Fitting a helical minibinder to Trafficking protein particle complex subunit 2-like protein

A surface that mixes nonpolar side chains with charged ones poses a chemical problem: a binder must cover the former without stranding the latter away from water. Such was this site on Trafficking protein particle complex subunit 2-like protein from the Culex pipiens complex, formed from helices, strands and loops. All structures and binding effects described here were predicted by computer, not measured in a laboratory.

Target sequence: MCACVSIIGKDNSPLYIATANVDKEIELQYQVHASLDVIEEKCASSQKQNADGRELYLGLLNSTEIYKIYGYVTNTKVKFVIVIDSSNTSFRENEVRSMFRNLHSLYTDAVCNPFYIPGEPLTSKAFDSNVRNIITTN

Starting binder sequence: QEEKEEKEEKEEIELEIELRELLIEIIIKEKNVERSPDYSERIKKLLRKLARMIIKIIKGDRNLKRKARIVRRFLSYADFIIRRQ

Computed backbone of the complex, before any changes:
């Protein structure tokens, strides 16, 4: 089950947070923000390589006994982080890839709205509902 | 080597001062929210938990540079919580 979805801006300011269990939000956000160092490290490595067809998906950023944290970075340096509860080992990485593709599509739709102010939190109810559907169906 | 060690010691002192200032900042933010009637009990609860987590990070993590980065990010998250209401 997906525990958390976070969208973090280029300047590491939070833009959106959805947590399945609100009582766990602070400890999950600790994992997310600690994992941003790994995202920046992976992005720095990618810039040094002559890589065609760069993949936006970064894969597993960090793992604890209870969480697996996955990352994804857009070409505009907006970061997506998905936290999965690792108590069930049946969850598969290709499902995480699909979740990021859906999230990226939803994000793109939200920021293409002419009333959205870039760099501000994503507050659309439609966006929030669609992201929470991703959390509940996985 | 002596100059490098002196520079590293000065950097560590500056990081410790910064962490003290960041701790003061979150304590003030939490108290201001706690005392204000303008914030919901949910927001007050979240900010109390966040302040406790920052204190735990400052006390527990031995890597000063990593600690400072995480604490700065959590202060940004505090502002996000306050604005989300």
């Amino acid at each position: 089950m997906c525990a958390c979805v976070s969208i973090i801006g280029k300047d590491n300011s939070p833009l959106y947070i959805a947590t399945a269990n609100v009582d766990k939000e602070i400890e999950l956000q600790y994992q997310v923000h600690a994992s941003l160092d790994v995202i920046e490290e992976k992005c720095a490595s990618s810039q040094k390589q002559n890589a065609d067809g760069r993949e936006l998906y970064l894969g597993l950023l960090n793992s604890t006994e209870i969480y697996k944290i996955y990352g994804y970075v857009t070409n505009t340096k907006v970061k997506f982080v998905i936290v999965i509860d690792s108590s069930n080992t049946s969850f598969r990485e290709n499902e995480v890839r699909s979740m990021f593709r859906n999230l990226h599509s939803l994000y793109t739709d939200a920021v293409c709205n002419p009333f959205y102010i870039p760099g501000e939190p994503l507050t659309s109810k439609a966006f929030d509902s669609n992201v929470r559907n991703i959390i509940t169906t996985n | 080597q002596e100059e490098k060690e002196e520079k590293e010691e000065k950097e560590e002192i500056e990081l410790e001062i910064e962490l003290r200032e960041l701790l003061i900042e979150i304590i003030i933010k939490e108290k201001n929210v706690e005392r204000s009637p303008d914030y919901s009990e949910r927001i007050k609860k979240l900010l109390r938990k966040l302040a406790r987590m920052i204190i735990k990070i400052i006390k527990g993590d031995r890597n000063l540079k990593r600690k400072a980065r995480i604490v700065r990010r959590f202060l940004s998250y505090a502002d996000f919580i306050i604005r989300r209401q």

The 85-residue minibinder met the site with its second and third helices. Each step mutated the working design, the best so far, and was compared with it. Only a variant that ranked higher replaced it.

The first step paired R42P with F74Y and ranked far lower, with no reliable pose. Binder Arg42, in helix 2, had grazed target Val22, while Phe74, in helix 3, had packed against target Gln29, Tyr30 and His33. Proline may have disturbed the helix, or the added hydroxyl may have fitted poorly; the pair could not separate these explanations.

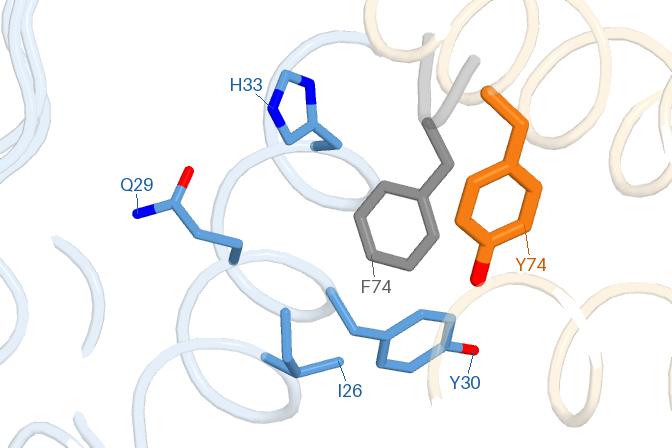
F74Y laid onto the earlier pose, with the old side chain gray, the new one orange, and target Ile26, Gln29, Tyr30 and His33 blue. These views use one predicted model apiece and draw its polar contacts as dashes; the description keeps to bonds found in a majority of the models.

R73Y, in helix 3, ranked higher and became the working design. The arginine had formed a salt bridge with target Asp37 and a hydrogen bond to the His33 backbone. Tyrosine gave these up, still packed on target His33 and Leu36, and added packing and a hydrogen bond with Gln29. A ring with a polar tip apparently suited this partly polar patch.

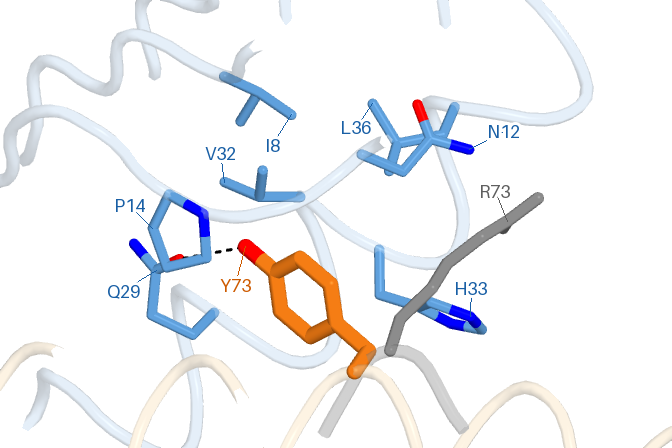
R73Y among target Pro14, Gln29, His33 and Leu36.

S76K also ranked higher and was carried forward. Like serine, the lysine rested on target Ser13 from helix 3, but it also hydrogen-bonded to the backbone of target Asp11. Its longer reach into that loop probably helped.

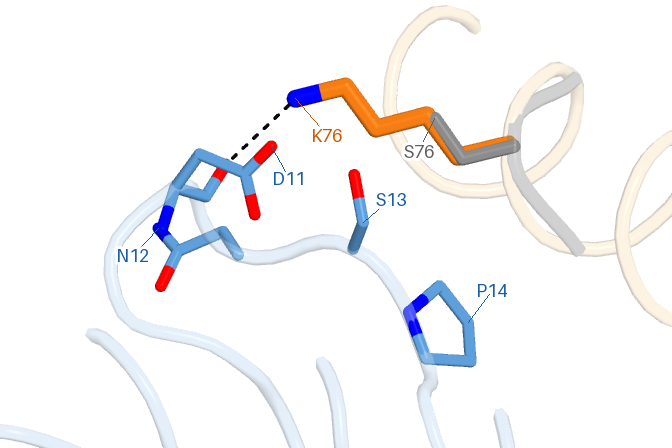
S76K beside target Asp11, Asn12, Ser13 and Pro14.

With F74D, the design ranked far lower and lacked a dependable pose. The binder's phenylalanine had lain against target Gln29 and Tyr30. Aspartate likely removed that packing while placing a charge where shedding water would be costly.

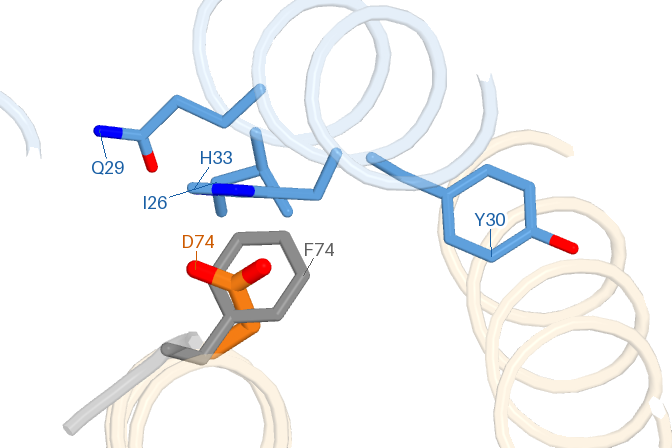
F74D near target Ile26, Gln29, Tyr30 and His33.

R69F ranked lower. By now binder Arg69, in helix 3, only brushed target His33 and Asp37, whereas phenylalanine packed on both. Added contact was no gain here, perhaps because a nonpolar ring is a poor neighbor for a carboxylate.

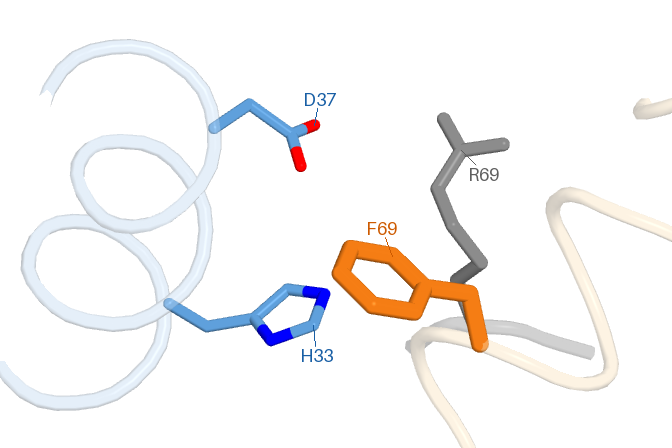
R69F with target His33 and Asp37.

Together, K76Y and Y77R ranked far lower, and no pose could be trusted. In helix 3, they removed both the lysine that reached the target's Asp11 backbone and a tyrosine that packed on target Ile17, Glu25, Ile26 and Gln29 and hydrogen-bonded to Glu25. Either change could have been responsible.

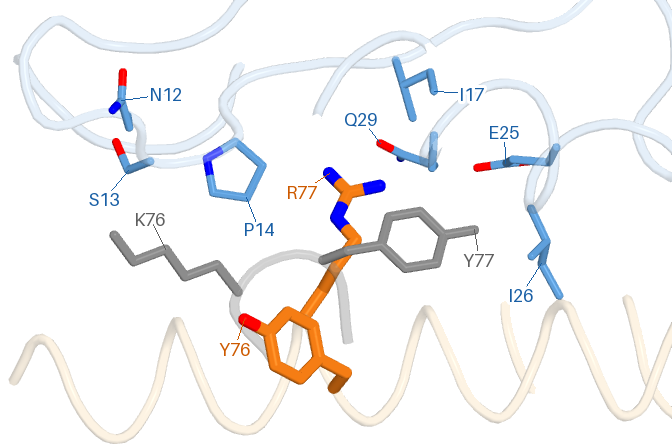
Y77R and K76Y near target Ser13, Pro14, Ile17, Glu25, Ile26 and Gln29.

Y77W alone ranked far lower too, again without a settled pose. Tryptophan lacks the hydroxyl that had reached target Glu25, and its larger ring system may not have fitted between target Ile17 and the neighboring helix.

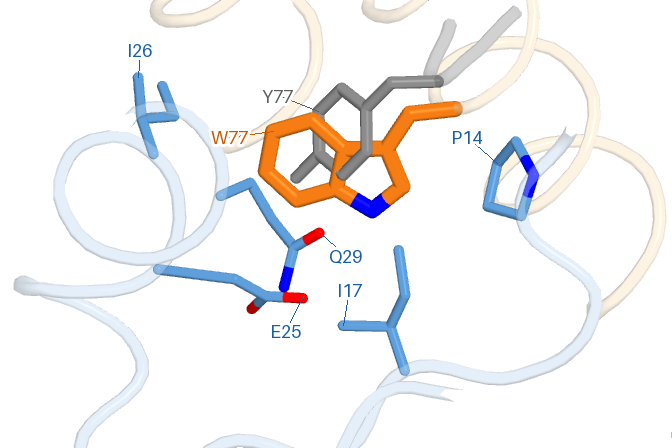
Y77W among target Pro14, Ile17, Glu25, Ile26 and Gln29.

The next step, K49M with Y77V, ranked higher, and both mutations were kept. In helix 2, methionine only grazed target Asp23 and Ile26, where lysine had packed on Ile26. Binder Val77 retained just the contact with target Ile17, so the hydrogen bond to Glu25 was dispensable, making bulk the likelier problem with tryptophan. Binder Lys76 exchanged its backbone bond for packing on target Pro14. Neither mutation could be credited alone.

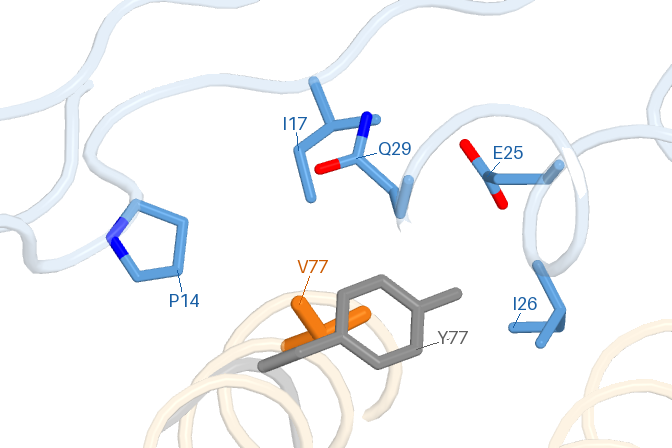
Y77V among target Pro14, Ile17, Glu25, Ile26 and Gln29.

L19A, in helix 1, ranked lower. Neither side chain made steady contact with the target, although a hydrogen bond from binder Arg62 to target Tyr30 disappeared. The contacts offered no direct explanation; the leucine may have supported the binder's own fold.

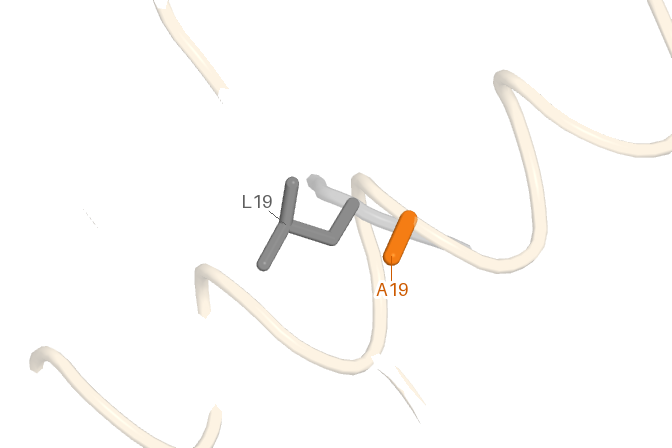
L19A, with the old binder laid onto the new pose and no target residue close enough to draw.

Combining M53F and F80L gave a design that ranked higher and became the working design. In helix 2, Phe53 kept methionine's contact with target Ile26 and added Tyr30. In helix 3, Leu80 kept the packing on target Leu15, Tyr16, Ile17 and Pro121 and added Pro14. Wider nonpolar coverage plausibly outweighed the lost bonds from binder Arg62 to target Tyr30 and binder Arg83 to target Glu120, though each mutation's share was unknown.

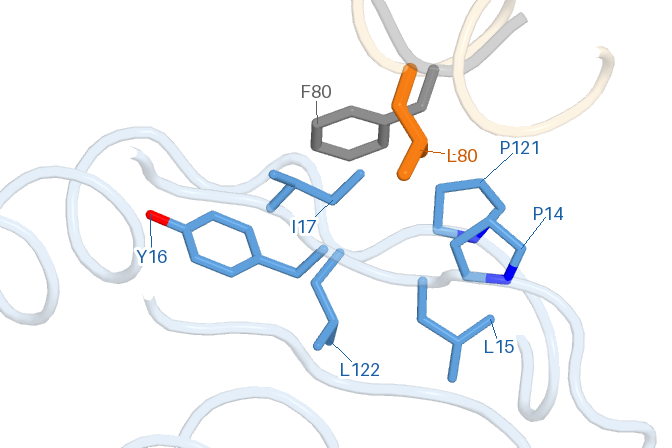
F80L with target Pro14, Leu15, Tyr16, Ile17, Pro121 and Leu122.

E5T with R83F ranked about the same and was not adopted. Binder position 5, in helix 1, stayed clear of the target. Near the end of helix 3, Phe83 packed on target Pro121, as arginine had, and also on Thr123, but binder Arg84 lost its hydrogen bond to the target's Ile17 backbone. Gain and loss may have offset each other.

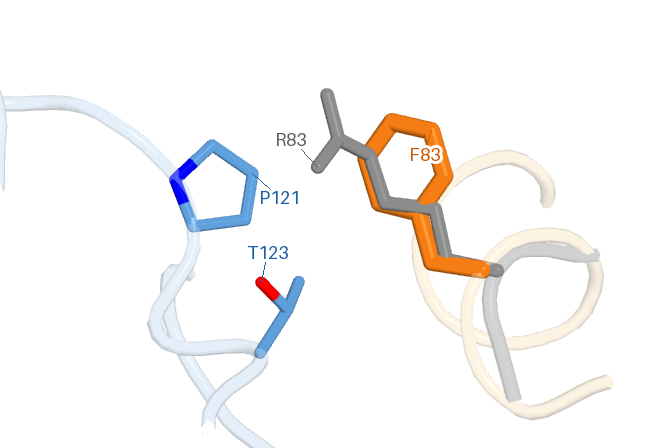
R83F with target Pro121 and Thr123.

After L46K, the design ranked lower. This helix 2 leucine had packed on target Glu25 and Ile26. Lysine formed a salt bridge with Glu25 instead, while binder Lys45 lost its own with target Asp23. The new ion pair apparently could not repay those losses.

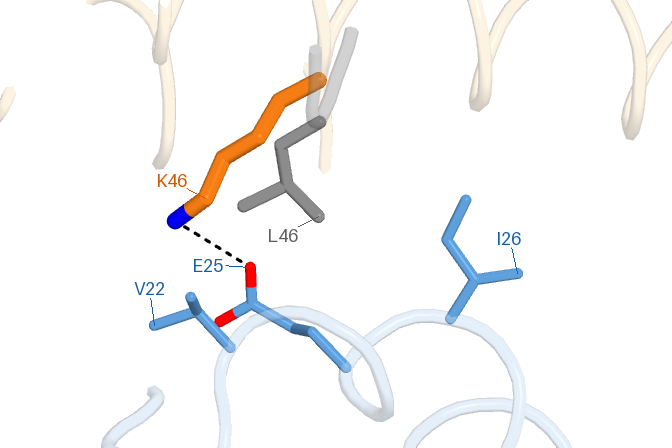
L46K near target Val22, Glu25 and Ile26.

F53Y and Y73Q together ranked far lower. Binder Tyr53 kept the contacts with target Ile26 and Tyr30 and added Glu27. Binder Gln73 packed on and hydrogen-bonded to target His33, but lacked tyrosine's packing on Pro14 and its bond to Gln29. Those losses made position 73 the likelier cause, although it was not isolated.

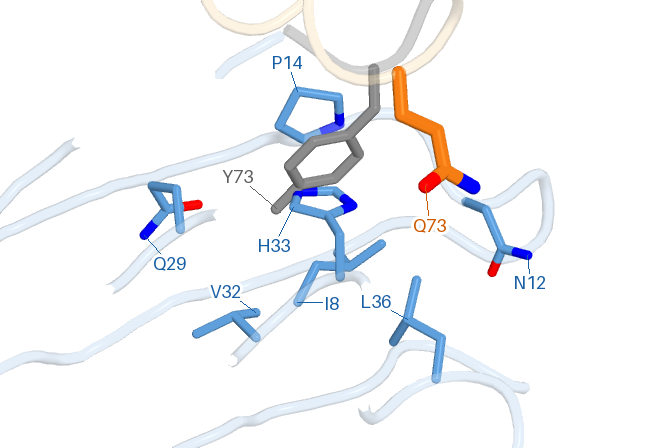
Y73Q among target Pro14, Gln29, His33 and Leu36.

I57L left the ranking essentially unchanged, so the isoleucine stayed. Both side chains merely skimmed target Tyr30 from helix 2, and exchanging similar residues at so marginal a contact seemed to matter little.

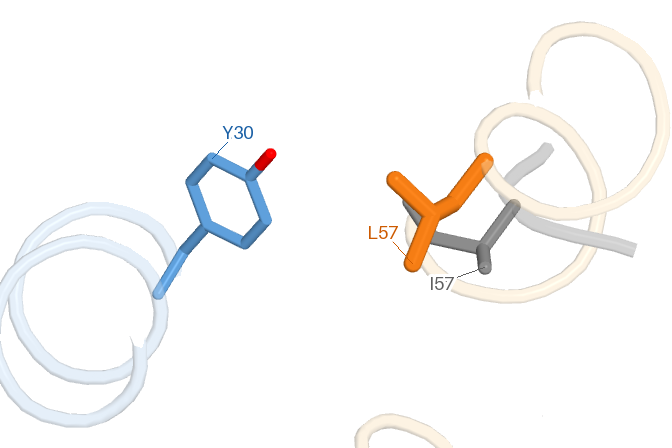
I57L beside target Tyr30.

The pair I57V and R84E ranked lower. The shorter valine lost touch with target Tyr30. At the end of helix 3, Arg84 had hydrogen-bonded to the target's Ile17 backbone and formed a salt bridge with Glu25, despite lying near the positive target Arg132. Glutamate removed that like-charge pairing but only brushed Ile17 and Arg132. Losing both polar bonds probably mattered most, though valine may have contributed.

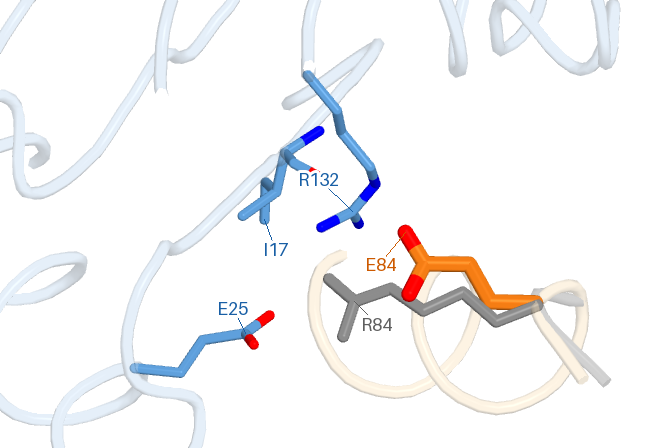
R84E with target Ile17, Glu25 and Arg132.

L22D ranked about level with the working design and was set aside. Neither residue at this helix 1 position steadily touched the target. Binder Arg42 lost its packing on target Val22, with no evident cost.

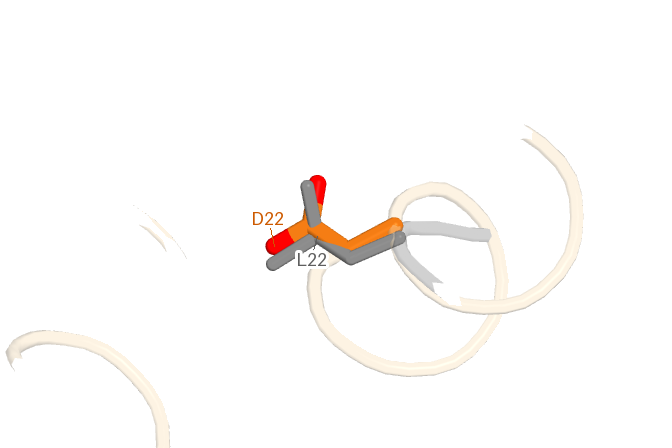
L22D, with no target residue close enough to draw.

F74W ranked far lower. Tryptophan kept phenylalanine's packing on target Gln29 and Tyr30, and added packing and a hydrogen bond with His33. However, binder Arg42, Lys45 and Leu46 lost their respective contacts with target Val22, Asp23 and Glu25. The larger ring may have shifted how helix 2 sat on the target.

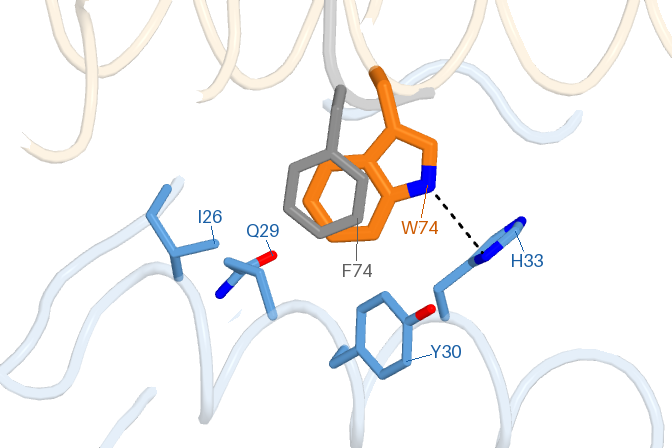
F74W with target Ile26, Gln29, Tyr30 and His33.

F53K made no real difference to the ranking, and phenylalanine was retained. The binder's lysine still packed on target Ile26 and Tyr30, presumably through its hydrocarbon stem, so an aromatic ring did not appear essential here.

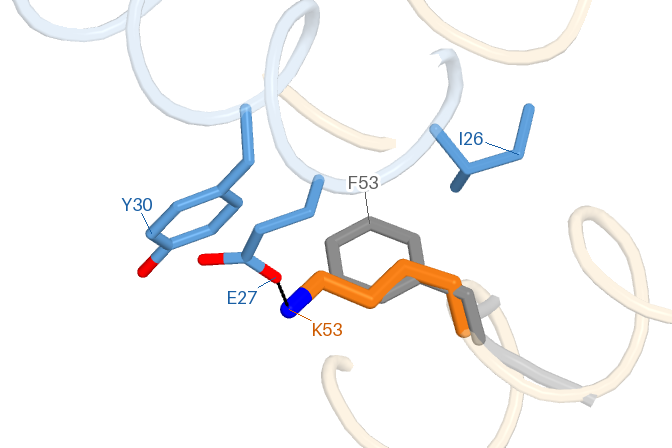
F53K near target Ile26, Glu27 and Tyr30.

The best design overall was the one reached with M53F and F80L, which also carried R73Y, S76K, K49M and Y77V. It ranked far higher than the start, and its interface was predicted with confidence.

Final binder sequence: QEEKEEKEEKEEIELEIELRELLIEIIIKEKNVERSPDYSERIKKLLRMLARFIIKIIKGDRNLKRKARIVRYFLKVADLIIRRQ

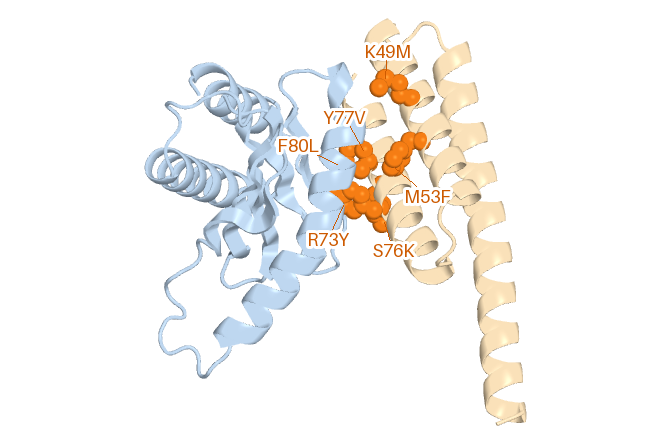
The whole final complex, with the target pale blue, the binder pale orange and the side chains that differ from the start as orange spheres.

The predictions favored a closely fitted, largely nonpolar interface led by helix 3. They preferred phenylalanine at binder position 74, against target Gln29 and Tyr30, and tyrosine at 73, spanning target Pro14, Gln29 and His33. Lysine suited binder position 76, beside the target's Ser13 loop. The favored designs had compact aliphatic residues at binder positions 77 and 80, over target Ile17 and its neighbors, though each arrived with a second mutation. On helix 2, binder Leu46, Met49, Leu50 and Phe53 covered target Ile26, with position 53 also accepting lysine. Binder Lys45 and Arg84 supplied positive partners for target Asp23 and Glu25.

The predictions disfavored tryptophan at binder position 74 or 77, aspartate at 74, phenylalanine at 69, lysine at 46, and trimming Leu19 to alanine. Extra contacts did not by themselves improve predicted binding; side chains that fitted without disturbing the rest of the interface generally fared better.